Biochemist: The target's only tryptophan sits in a helix at the binding site. This is a bacterial Trm112 family protein, and the binder is an antibody Fv, numbered sequentially along each chain.

Target: MALQPWFAQLLVCPESKKPLIYFRDENFLFCPDSKLKYRIEDDIPVLLVDEAERLSDERVAELLAAAREQGLVS

Starting Fv: VH: EVQLLESGGGLVQPGGSLRLSCAASGFTFRRYIMSWVRQAPGKGLEWVSAIISGGGSTYYADSVKGRFTISRDNSKNTLYLQMNSLRAEDTAVYYCARVLKSNLGSFDLWGRGTLVTVSS VL: QSVLTQPPSVSAAPGQKVTISCSGSSSKIKDSLISWYQQLPGTAPKLLIYDNNKRPSGIPDRFSGSKSGTSATLGITGLQTGDEADYYCGTFDISLRVVVFGGGTKLTVL

Predicted starting complex, target first:
């Protein structure tokens, strides 16, 4: 099951301390500031910097554009 | 075996401090949300605090906010509760509990508890 | 000050069925996921039901959960003397962002 939306809204990036963007269909959490992608494993968000995927600037821009299109950011 | 074991309880005077520890074993502690739940003698369960797996977010019941601090050391598989400015109403058995995945209101693993008595 | 309301006690004979109610506001019940716990005398609580109606591994199907509106219900069939315990409902209150428990229900099996 995907994360409940209200729960996802409580989560912050452990590195930047900023709110995370939740991509529900792809089931991951994204921090634009730290350029980190956090996976969800067995319905548990793995909010550990050393296990996060570091993203290229190009990938960050793509995810931000997708988030705006989906109404996940203002 | 999957276990939580609390320690650090005892008798303390009002206004005093105490630090509780909870040793976890048998599961990947650093990936779980952890919580403290207390139970005053002869009374019901009262949630105290929770901490997200990476330690970046902490949550507290209003009754302990500003006096208690939850923390964790993922390298030692240990959860902590620093209790300051203790009051008689803090007297309780304190349980360490594991949150079921991301369901913040469900605790699928409990320790046996440690008793904290606040008395003059 | 968030409280879920449970009856203080219930009783029934061995082999019978009992239900325990848990009620509260929409942010506590209707819009939230309910868990139930059993606490045998002198022991730590044990999770019986999560996500309103799901059983953890090892919990027999004579324990059941349901939710309707602002009320949740724990059902226990085929009562045994070993079921004599305190029972608590619990949830995460979405609006207050805190975990709340019910006051507890003492089940007596006579």
């Amino acid at each position: 099951m995907a994360l409940q939306p209200w729960f996802a809204q409580l989560l912050v990036c452990p590195e930047s301390k900023k709110p995370l963007i939740y991509f529900r269909d792809e089931n991951f959490l994204f921090c634009p500031d730290s350029k980190l992608k956090y996976r969800i494993e067995d319905d548990i968000p793995v909010l550990l910097v050393d296990e996060a995927e570091r993203l290229s600037d190009e990938r960050v821009a793509e995810l931000l554009a997708a988030a705006r299109e989906q109404g996940l950011v203002s | 075996e999957v276990q939580l074991l609390e320690s650090g309880g005892g008798l303390v005077q009002p206004g005093g401090s105490l630090r509780l520890s909870c040793a976890a074993s048998g599961f990947t502690f650093r990936r779980y949300i952890m919580s403290w739940v207390r139970q005053a003698p002869g009374k019901g369960l009262e949630w105290v605090s929770a901490i997200i797996s990476g330690g970046g977010s902490t949550y507290y019941a209003d009754s302990v906010k500003g006096r208690f601090t939850i923390s964790r050391d993922n390298s030692k598989n240990t959860l902590y509760l620093q209790m300051n400015s203790l009051r008689a109403e803090d007297t309780a058995v304190y349980y360490c509990a594991r949150v079921l995945k991301s369901n913040l209101g469900s605790f699928d693993l409990w320790g046996r508890g440690t008793l904290v008595t606040v008395s003059s | 000050q968030s409280v879920l309301t449970q009856p203080p006690s219930v009783s029934a004979a061995p082999g019978q069925k009992v239900t325990i109610s848990c009620s509260g506001s929409s942010s506590k019940i209707k819009d939230s996921l309910i868990s139930w716990y059993q606490q045998l005398p002198g022991t730590a609580p044990k999770l019986l039901i999560y996500d309103n109606n799901k059983r953890p591994s090892g919990i027999p199907d004579r324990f059941s959960g349901s939710k309707s509106g602002t009320s949740a219900t724990l059902g226990i069939t085929g009562l045994q003397t070993g079921d004599e315990a305190d029972y608590y409902c619990g949830t995460f209150d979405i609006s207050l962002r805190v975990v709340v428990f019910g006051g507890g229900t003492k089940l007596t099996v006579l």

Structural biologist: That is target Trp6, next to Phe7. Every structure and binding effect here is computed, not measured.

Biochemist: Heavy-chain Gly56, in CDR-H2, grazes target Val12 and Lys17. How would G56L change engagement?

Structural biologist: Predicted engagement is about the same, so the starting design stays the incumbent, our best so far. Leucine reaches target Pro14 and Lys17 without evident benefit.

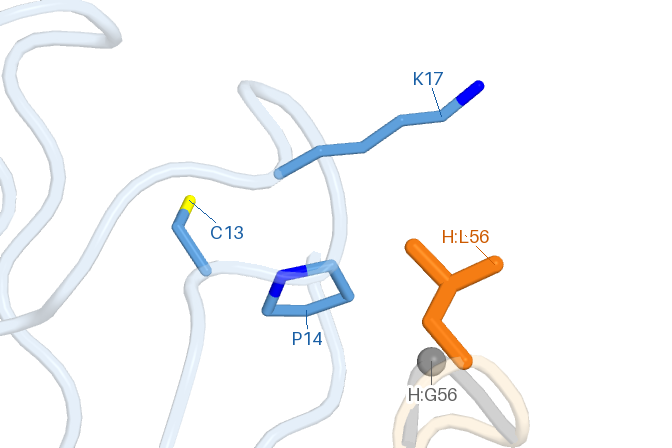
Heavy-chain G56L near target Cys13, Pro14 and Lys17, with the old side chain gray, the new one orange and target residues blue. The close-ups each come from a single predicted structure, whose polar contacts are dashed; the discussion ignores those that don't recur across predictions.

Biochemist: Take heavy-chain R31Q and Y59G with light-chain F92Y. Arg31 forms salt bridges with target Glu41 and Glu51, Tyr59 hydrogen-bonds to target Leu10's backbone, and Phe92 touches target Trp6 and Leu10. Is my colleague right that this binds more poorly?

Structural biologist: Yes, far more poorly in the prediction. No reliable binding arrangement emerges, and I cannot separate the three mutations.

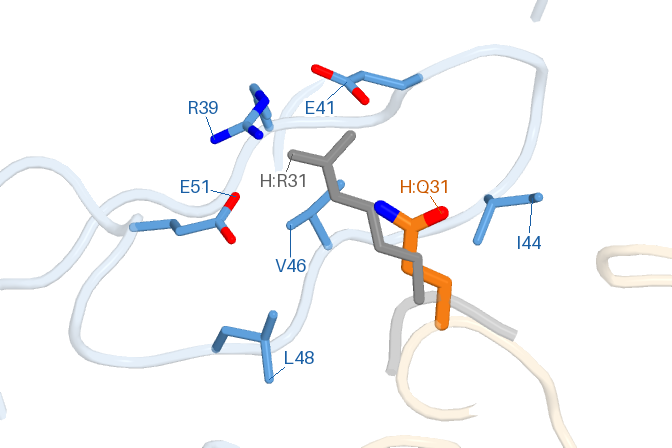
Heavy-chain R31Q near target Arg39, Glu41, Val46 and Glu51.

Biochemist: Heavy-chain Ile33, in CDR-H1, rests against target Phe7. Would I33T bind less well?

Structural biologist: No, about as well by prediction, and the incumbent stays. Threonine has no lasting target contact, while heavy-chain Lys101 gains a salt bridge with target Asp42, perhaps offsetting the loss.

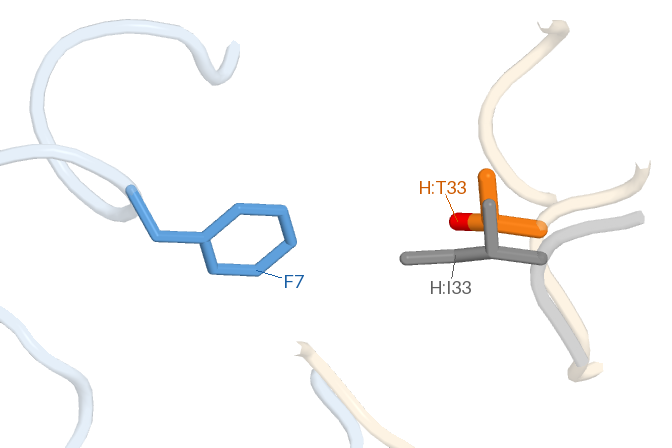
Heavy-chain I33T beside target Phe7.

Biochemist: Besides its salt bridges, heavy-chain Arg31 touches target Val46 and lies near target Arg39. How would R31I alone change engagement?

Structural biologist: It greatly strengthens predicted engagement and becomes the incumbent. Isoleucine settles against target Ile44 and Val46, and heavy-chain Ser53 gains a hydrogen bond to target Leu47's backbone. Covering that hydrophobic patch and removing repulsion from Arg39 probably outweigh the lost salt bridges, including one from heavy-chain Arg30 to target Asp50. Exposed ion pairs often contribute little because water competes for them.

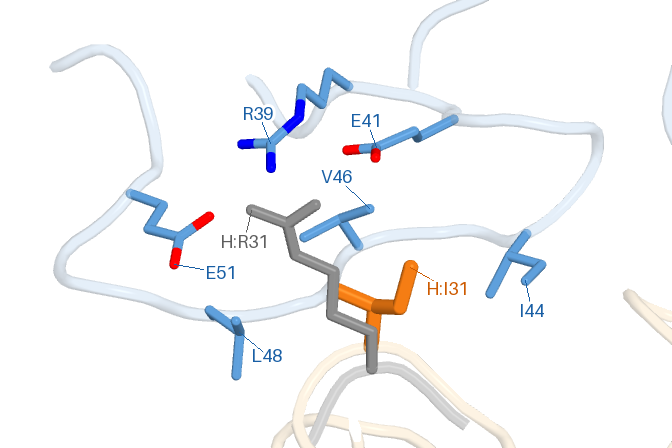
Heavy-chain R31I near target Arg39, Glu41, Ile44 and Val46.

Biochemist: Heavy-chain Ile52, in CDR-H2, contacts target Phe7 and Leu47. My colleague expects I52F to bind more poorly. Is that so?

Structural biologist: No, predicted binding is comparable, and isoleucine stays. The ring keeps Phe7 and exchanges Leu47 for target Leu11, apparently an even hydrophobic trade.

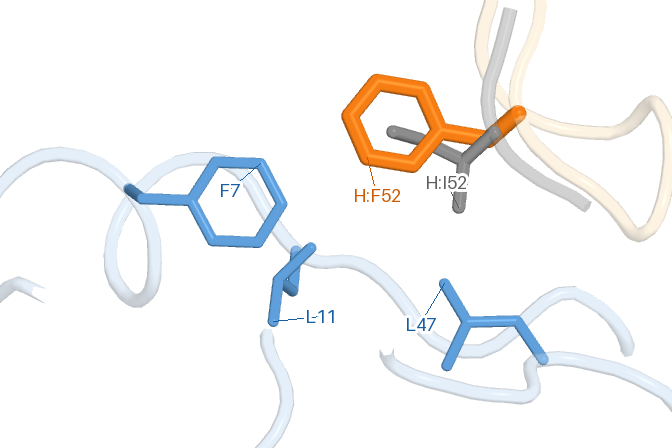
Heavy-chain I52F among target Phe7, Leu11 and Leu47.

Biochemist: Heavy-chain Gly54 makes a backbone-to-backbone hydrogen bond with target Leu47. Would G54R bind less well?

Structural biologist: Yes, it is predicted to bind far less well. That bond disappears and arginine only brushes target Pro14. Despite new contacts elsewhere, heavy-chain Ile52 loses Leu47 and Ser53 loses its bond to target Pro45's backbone. Glycine probably allows a close approach that a side chain obstructs.

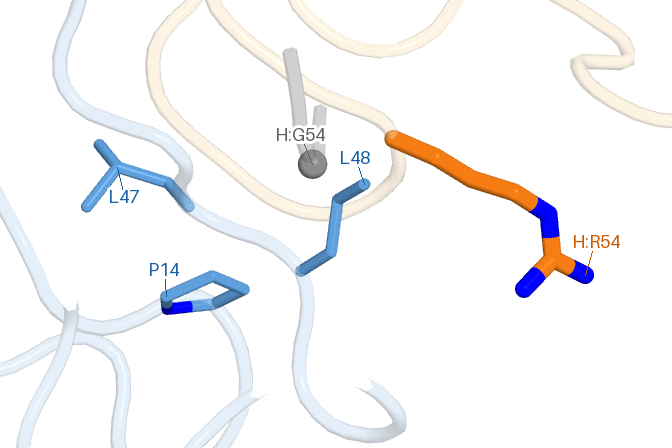
Heavy-chain G54R near target Pro14, Leu47 and Leu48.

Biochemist: Heavy-chain Ser57 only skims target Leu10, Leu11 and Val12. How would S57M change engagement?

Structural biologist: It strengthens predicted engagement, giving a new incumbent. Methionine lies against Leu11 and Val12, although heavy-chain Tyr59 loses its hydrogen bond to Leu10. A long, flexible, nonpolar side chain likely covers surface that serine could hardly reach.

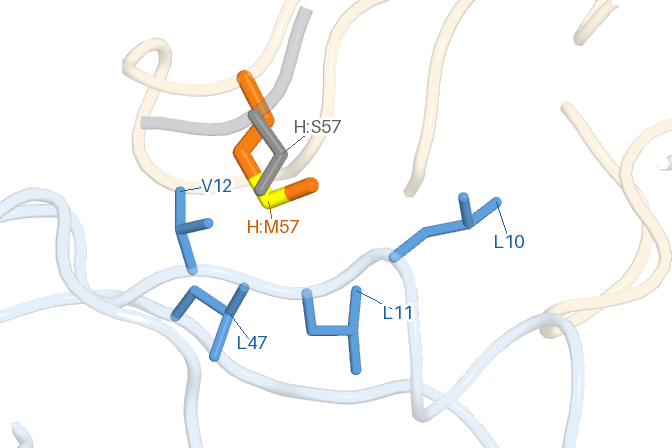
Heavy-chain S57M beside target Leu10, Leu11, Val12 and Leu47.

Biochemist: Heavy-chain Ser102, in CDR-H3, touches target Phe7 and hydrogen-bonds to target Asp43's backbone. Does S102I bind more poorly, as my colleague thinks?

Structural biologist: Yes, the prediction agrees. Isoleucine keeps Phe7 but cannot make the hydrogen bond, and heavy-chain Ile52 loses Phe7 and target Leu47. New contacts from heavy-chain Met57 and Lys101 do not compensate. A small hydroxyl seems to suit this spot.

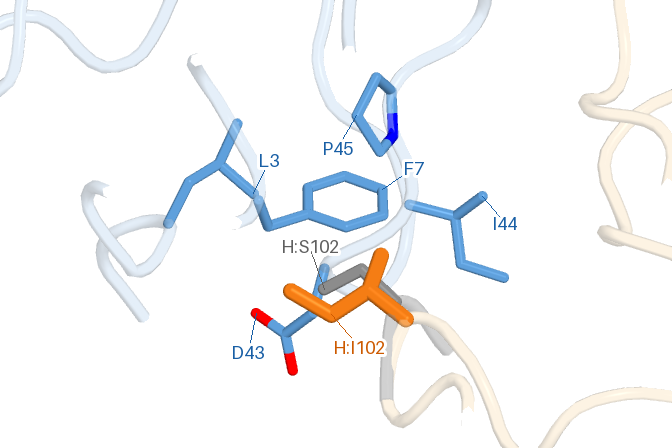
Heavy-chain S102I near target Phe7, Asp43 and Pro45.

Biochemist: Heavy-chain Ser53 hydrogen-bonds to the backbone of target Pro45 and Leu47. Would S53D bind less well?

Structural biologist: Yes, less well in the model. Aspartate touches Leu47 and keeps that bond, but loses the one to Pro45, while heavy-chain Ile52 loses Leu47. Serine's hydroxyl can both donate and accept, whereas a carboxylate only accepts, which may explain it.

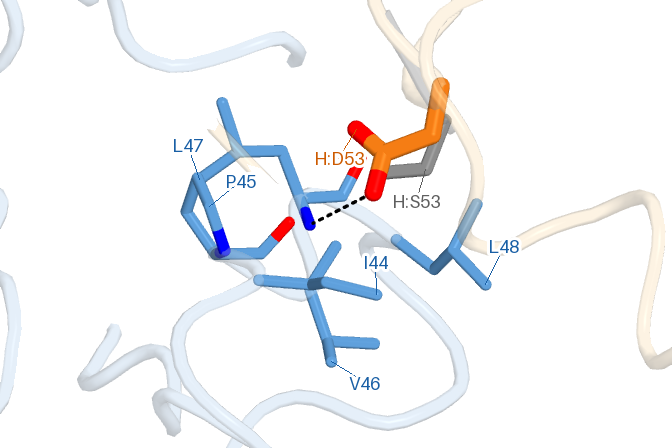
Heavy-chain S53D beside target Pro45, Val46 and Leu47.

Biochemist: Consider heavy-chain G54I, G56T and S102L. Gly54 and Ser102 have their bonds to the target backbone, and Gly56 has no lasting contact. How would engagement change?

Structural biologist: Predicted engagement weakens greatly, with no dependable docking. Positions 54 and 102 have each suffered from a single substitution, so both are suspects, but neither is isolated here.

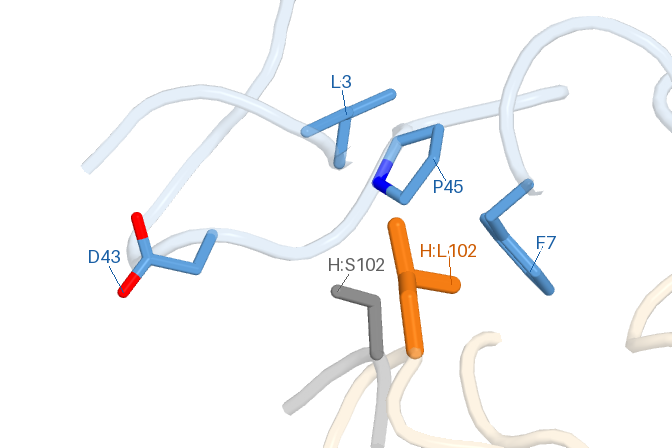
Heavy-chain S102L near target Leu3, Phe7, Asp43 and Pro45.

Biochemist: Return to heavy-chain Ile52, against target Phe7 and Leu47. Is my colleague right that I52Y binds more poorly?

Structural biologist: Yes, predicted binding is far poorer. Tyrosine touches Phe7 and target Leu11, as phenylalanine does, but heavy-chain Ser53 loses its bond to target Pro45. Since phenylalanine is tolerated, I suspect the hydroxyl fits badly in these nonpolar surroundings, though the comparison predates Met57.

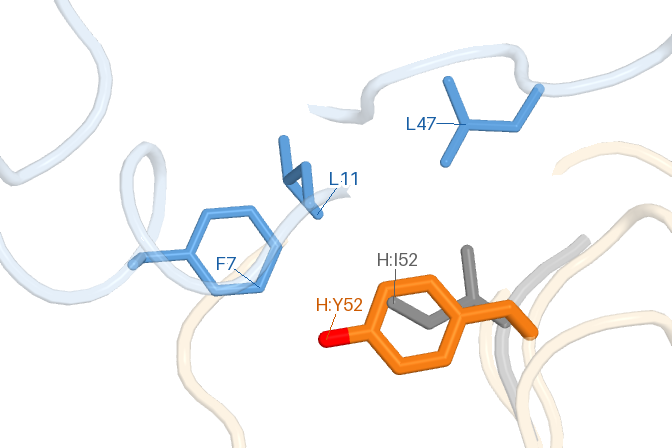
Heavy-chain I52Y among target Phe7, Leu11 and Leu47.

Biochemist: Heavy-chain Ser53 and Gly54 hold the target backbone, and light-chain Phe92 touches target Trp6. Would heavy-chain S53A and G54L with light-chain F92Y bind less well?

Structural biologist: Yes, far less well by prediction, and the complex has no trustworthy geometry. Losing serine's hydroxyl while crowding its neighbor could undo the backbone bonds, but F92Y may also contribute.

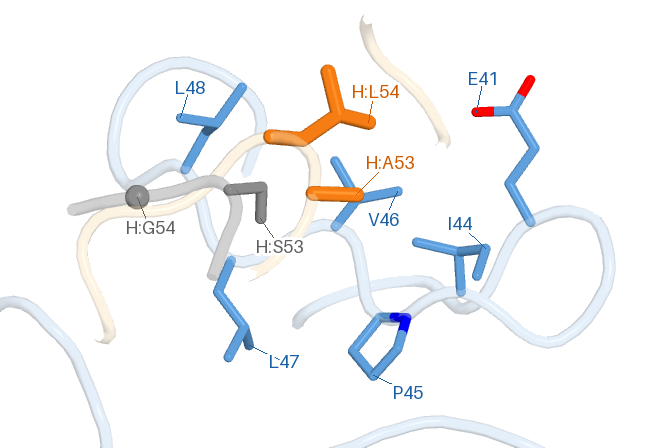
Heavy-chain S53A and G54L near target Pro45, Val46, Leu47 and Leu48.

Biochemist: How would heavy-chain S53K, G56S and S102N change engagement? Both serines bond to the target backbone, while Gly56 makes no steady contact.

Structural biologist: They greatly weaken predicted engagement, leaving the placement uncertain. Replacing both hydrogen-bonding serines is a plausible cause, though I cannot apportion it.

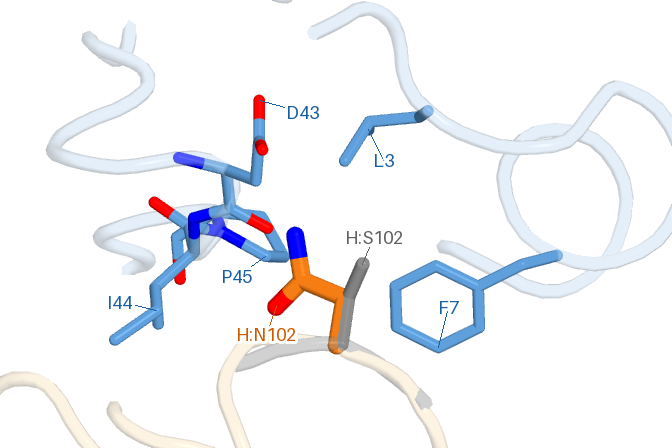
Heavy-chain S102N near target Phe7 and Asp43, with the variant laid onto the earlier design's pose.

Biochemist: Now heavy-chain G56L and Y59F with light-chain S32A. Tyr59 just grazes target Leu10, and the other two lack steady contacts. Does this bind more poorly, as my colleague suspects?

Structural biologist: No, it is predicted to bind more strongly, and all three mutations enter the incumbent. Leu56 meets target Pro14 and Lys17, heavy-chain Phe59 and Met57 both contact Leu10, and Ala32 has no lasting contact. Broader hydrophobic coverage may explain it, but G56L alone was neutral in the starting design, so no single mutation earns the credit.

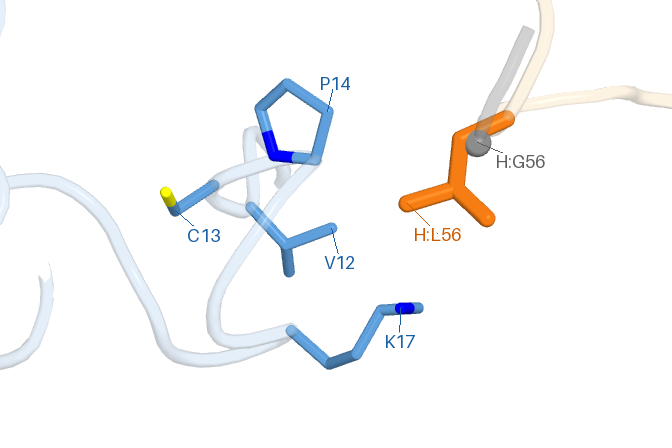
Heavy-chain G56L near target Val12, Cys13, Pro14 and Lys17.

Biochemist: With heavy-chain Leu56 against target Pro14 and Lys17, would L56F bind less well?

Structural biologist: No, about as well in the prediction, so leucine stays. Phenylalanine adds target Val12, suggesting that this position accepts extra bulk without rewarding it.

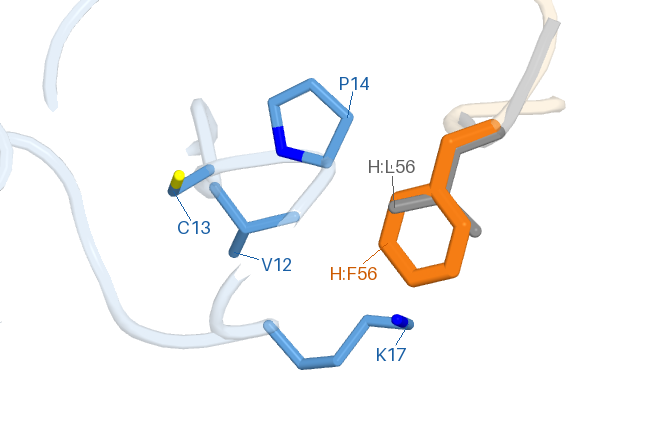
Heavy-chain L56F beside target Val12, Pro14 and Lys17.

Biochemist: Heavy-chain Ile33 and Ser102 touch target Phe7, Ser102 bonds to target Asp43, and heavy-chain Gly54 now only skims target Leu47 and Leu48. How would I33E, G54E and S102A change engagement?

Structural biologist: Predicted engagement weakens greatly. Glu33 makes only glancing contacts, Glu54 has no steady ones, and Ala102 keeps Phe7 without the hydrogen bond. Heavy-chain Ser53 loses both backbone bonds. Two carboxylates facing a largely hydrophobic surface may be costly, but the effects are entangled.

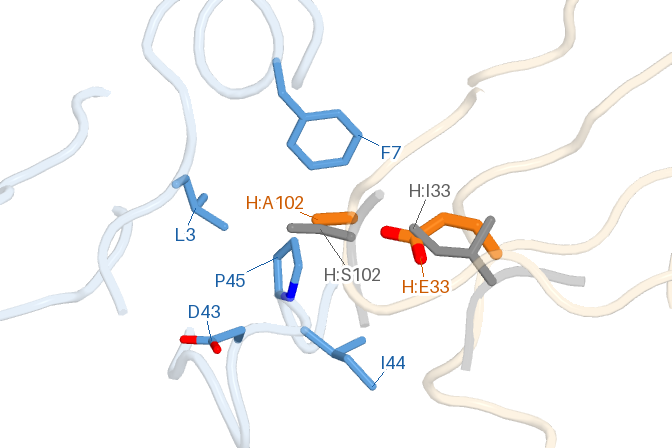
Heavy-chain S102A and I33E near target Phe7, Asp43, Ile44 and Pro45.

Biochemist: Which design is best overall?

Structural biologist: The one carrying heavy-chain R31I, G56L, S57M and Y59F with light-chain S32A. It is predicted to bind far better than the start, with a confidently modelled interface.

Final Fv: VH: EVQLLESGGGLVQPGGSLRLSCAASGFTFRIYIMSWVRQAPGKGLEWVSAIISGGLMTFYADSVKGRFTISRDNSKNTLYLQMNSLRAEDTAVYYCARVLKSNLGSFDLWGRGTLVTVSS VL: QSVLTQPPSVSAAPGQKVTISCSGSSSKIKDALISWYQQLPGTAPKLLIYDNNKRPSGIPDRFSGSKSGTSATLGITGLQTGDEADYYCGTFDISLRVVVFGGGTKLTVL

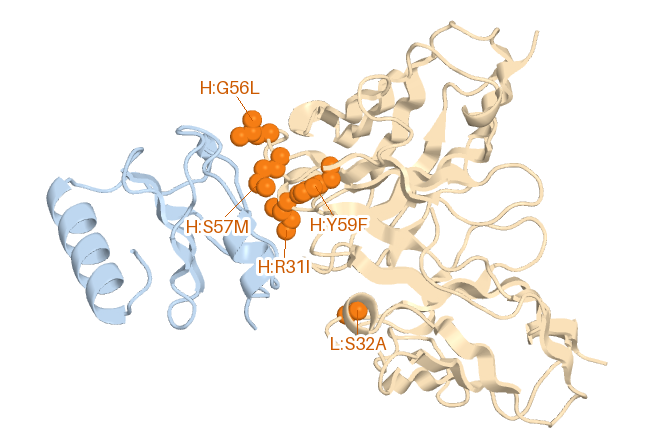
The final complex, with the target pale blue, the binder pale orange and side chains that differ from the start as orange spheres.

Biochemist: What does this target want from a binder?

Structural biologist: The predictions favor hydrophobic coverage around a few hydrogen bonds to its backbone. On the heavy chain, that means isoleucine at 31 by target Val46, methionine at 57 over target Leu10 to Val12, and isoleucine or phenylalanine at 52 against target Phe7. Leucine or phenylalanine suits 56, and phenylalanine suits 59. Heavy-chain Leu104 and light-chain Phe92 and Ile94 cover target Trp6, though none is varied alone.

They also favor keeping three small heavy-chain residues: Ser53 for the backbone of target Pro45 and Leu47, Gly54 beside it, and Ser102 for the backbone of target Asp43. Every design altering any of these fares worse in prediction. Avoid bulk or charge there, and tyrosine at heavy-chain 52.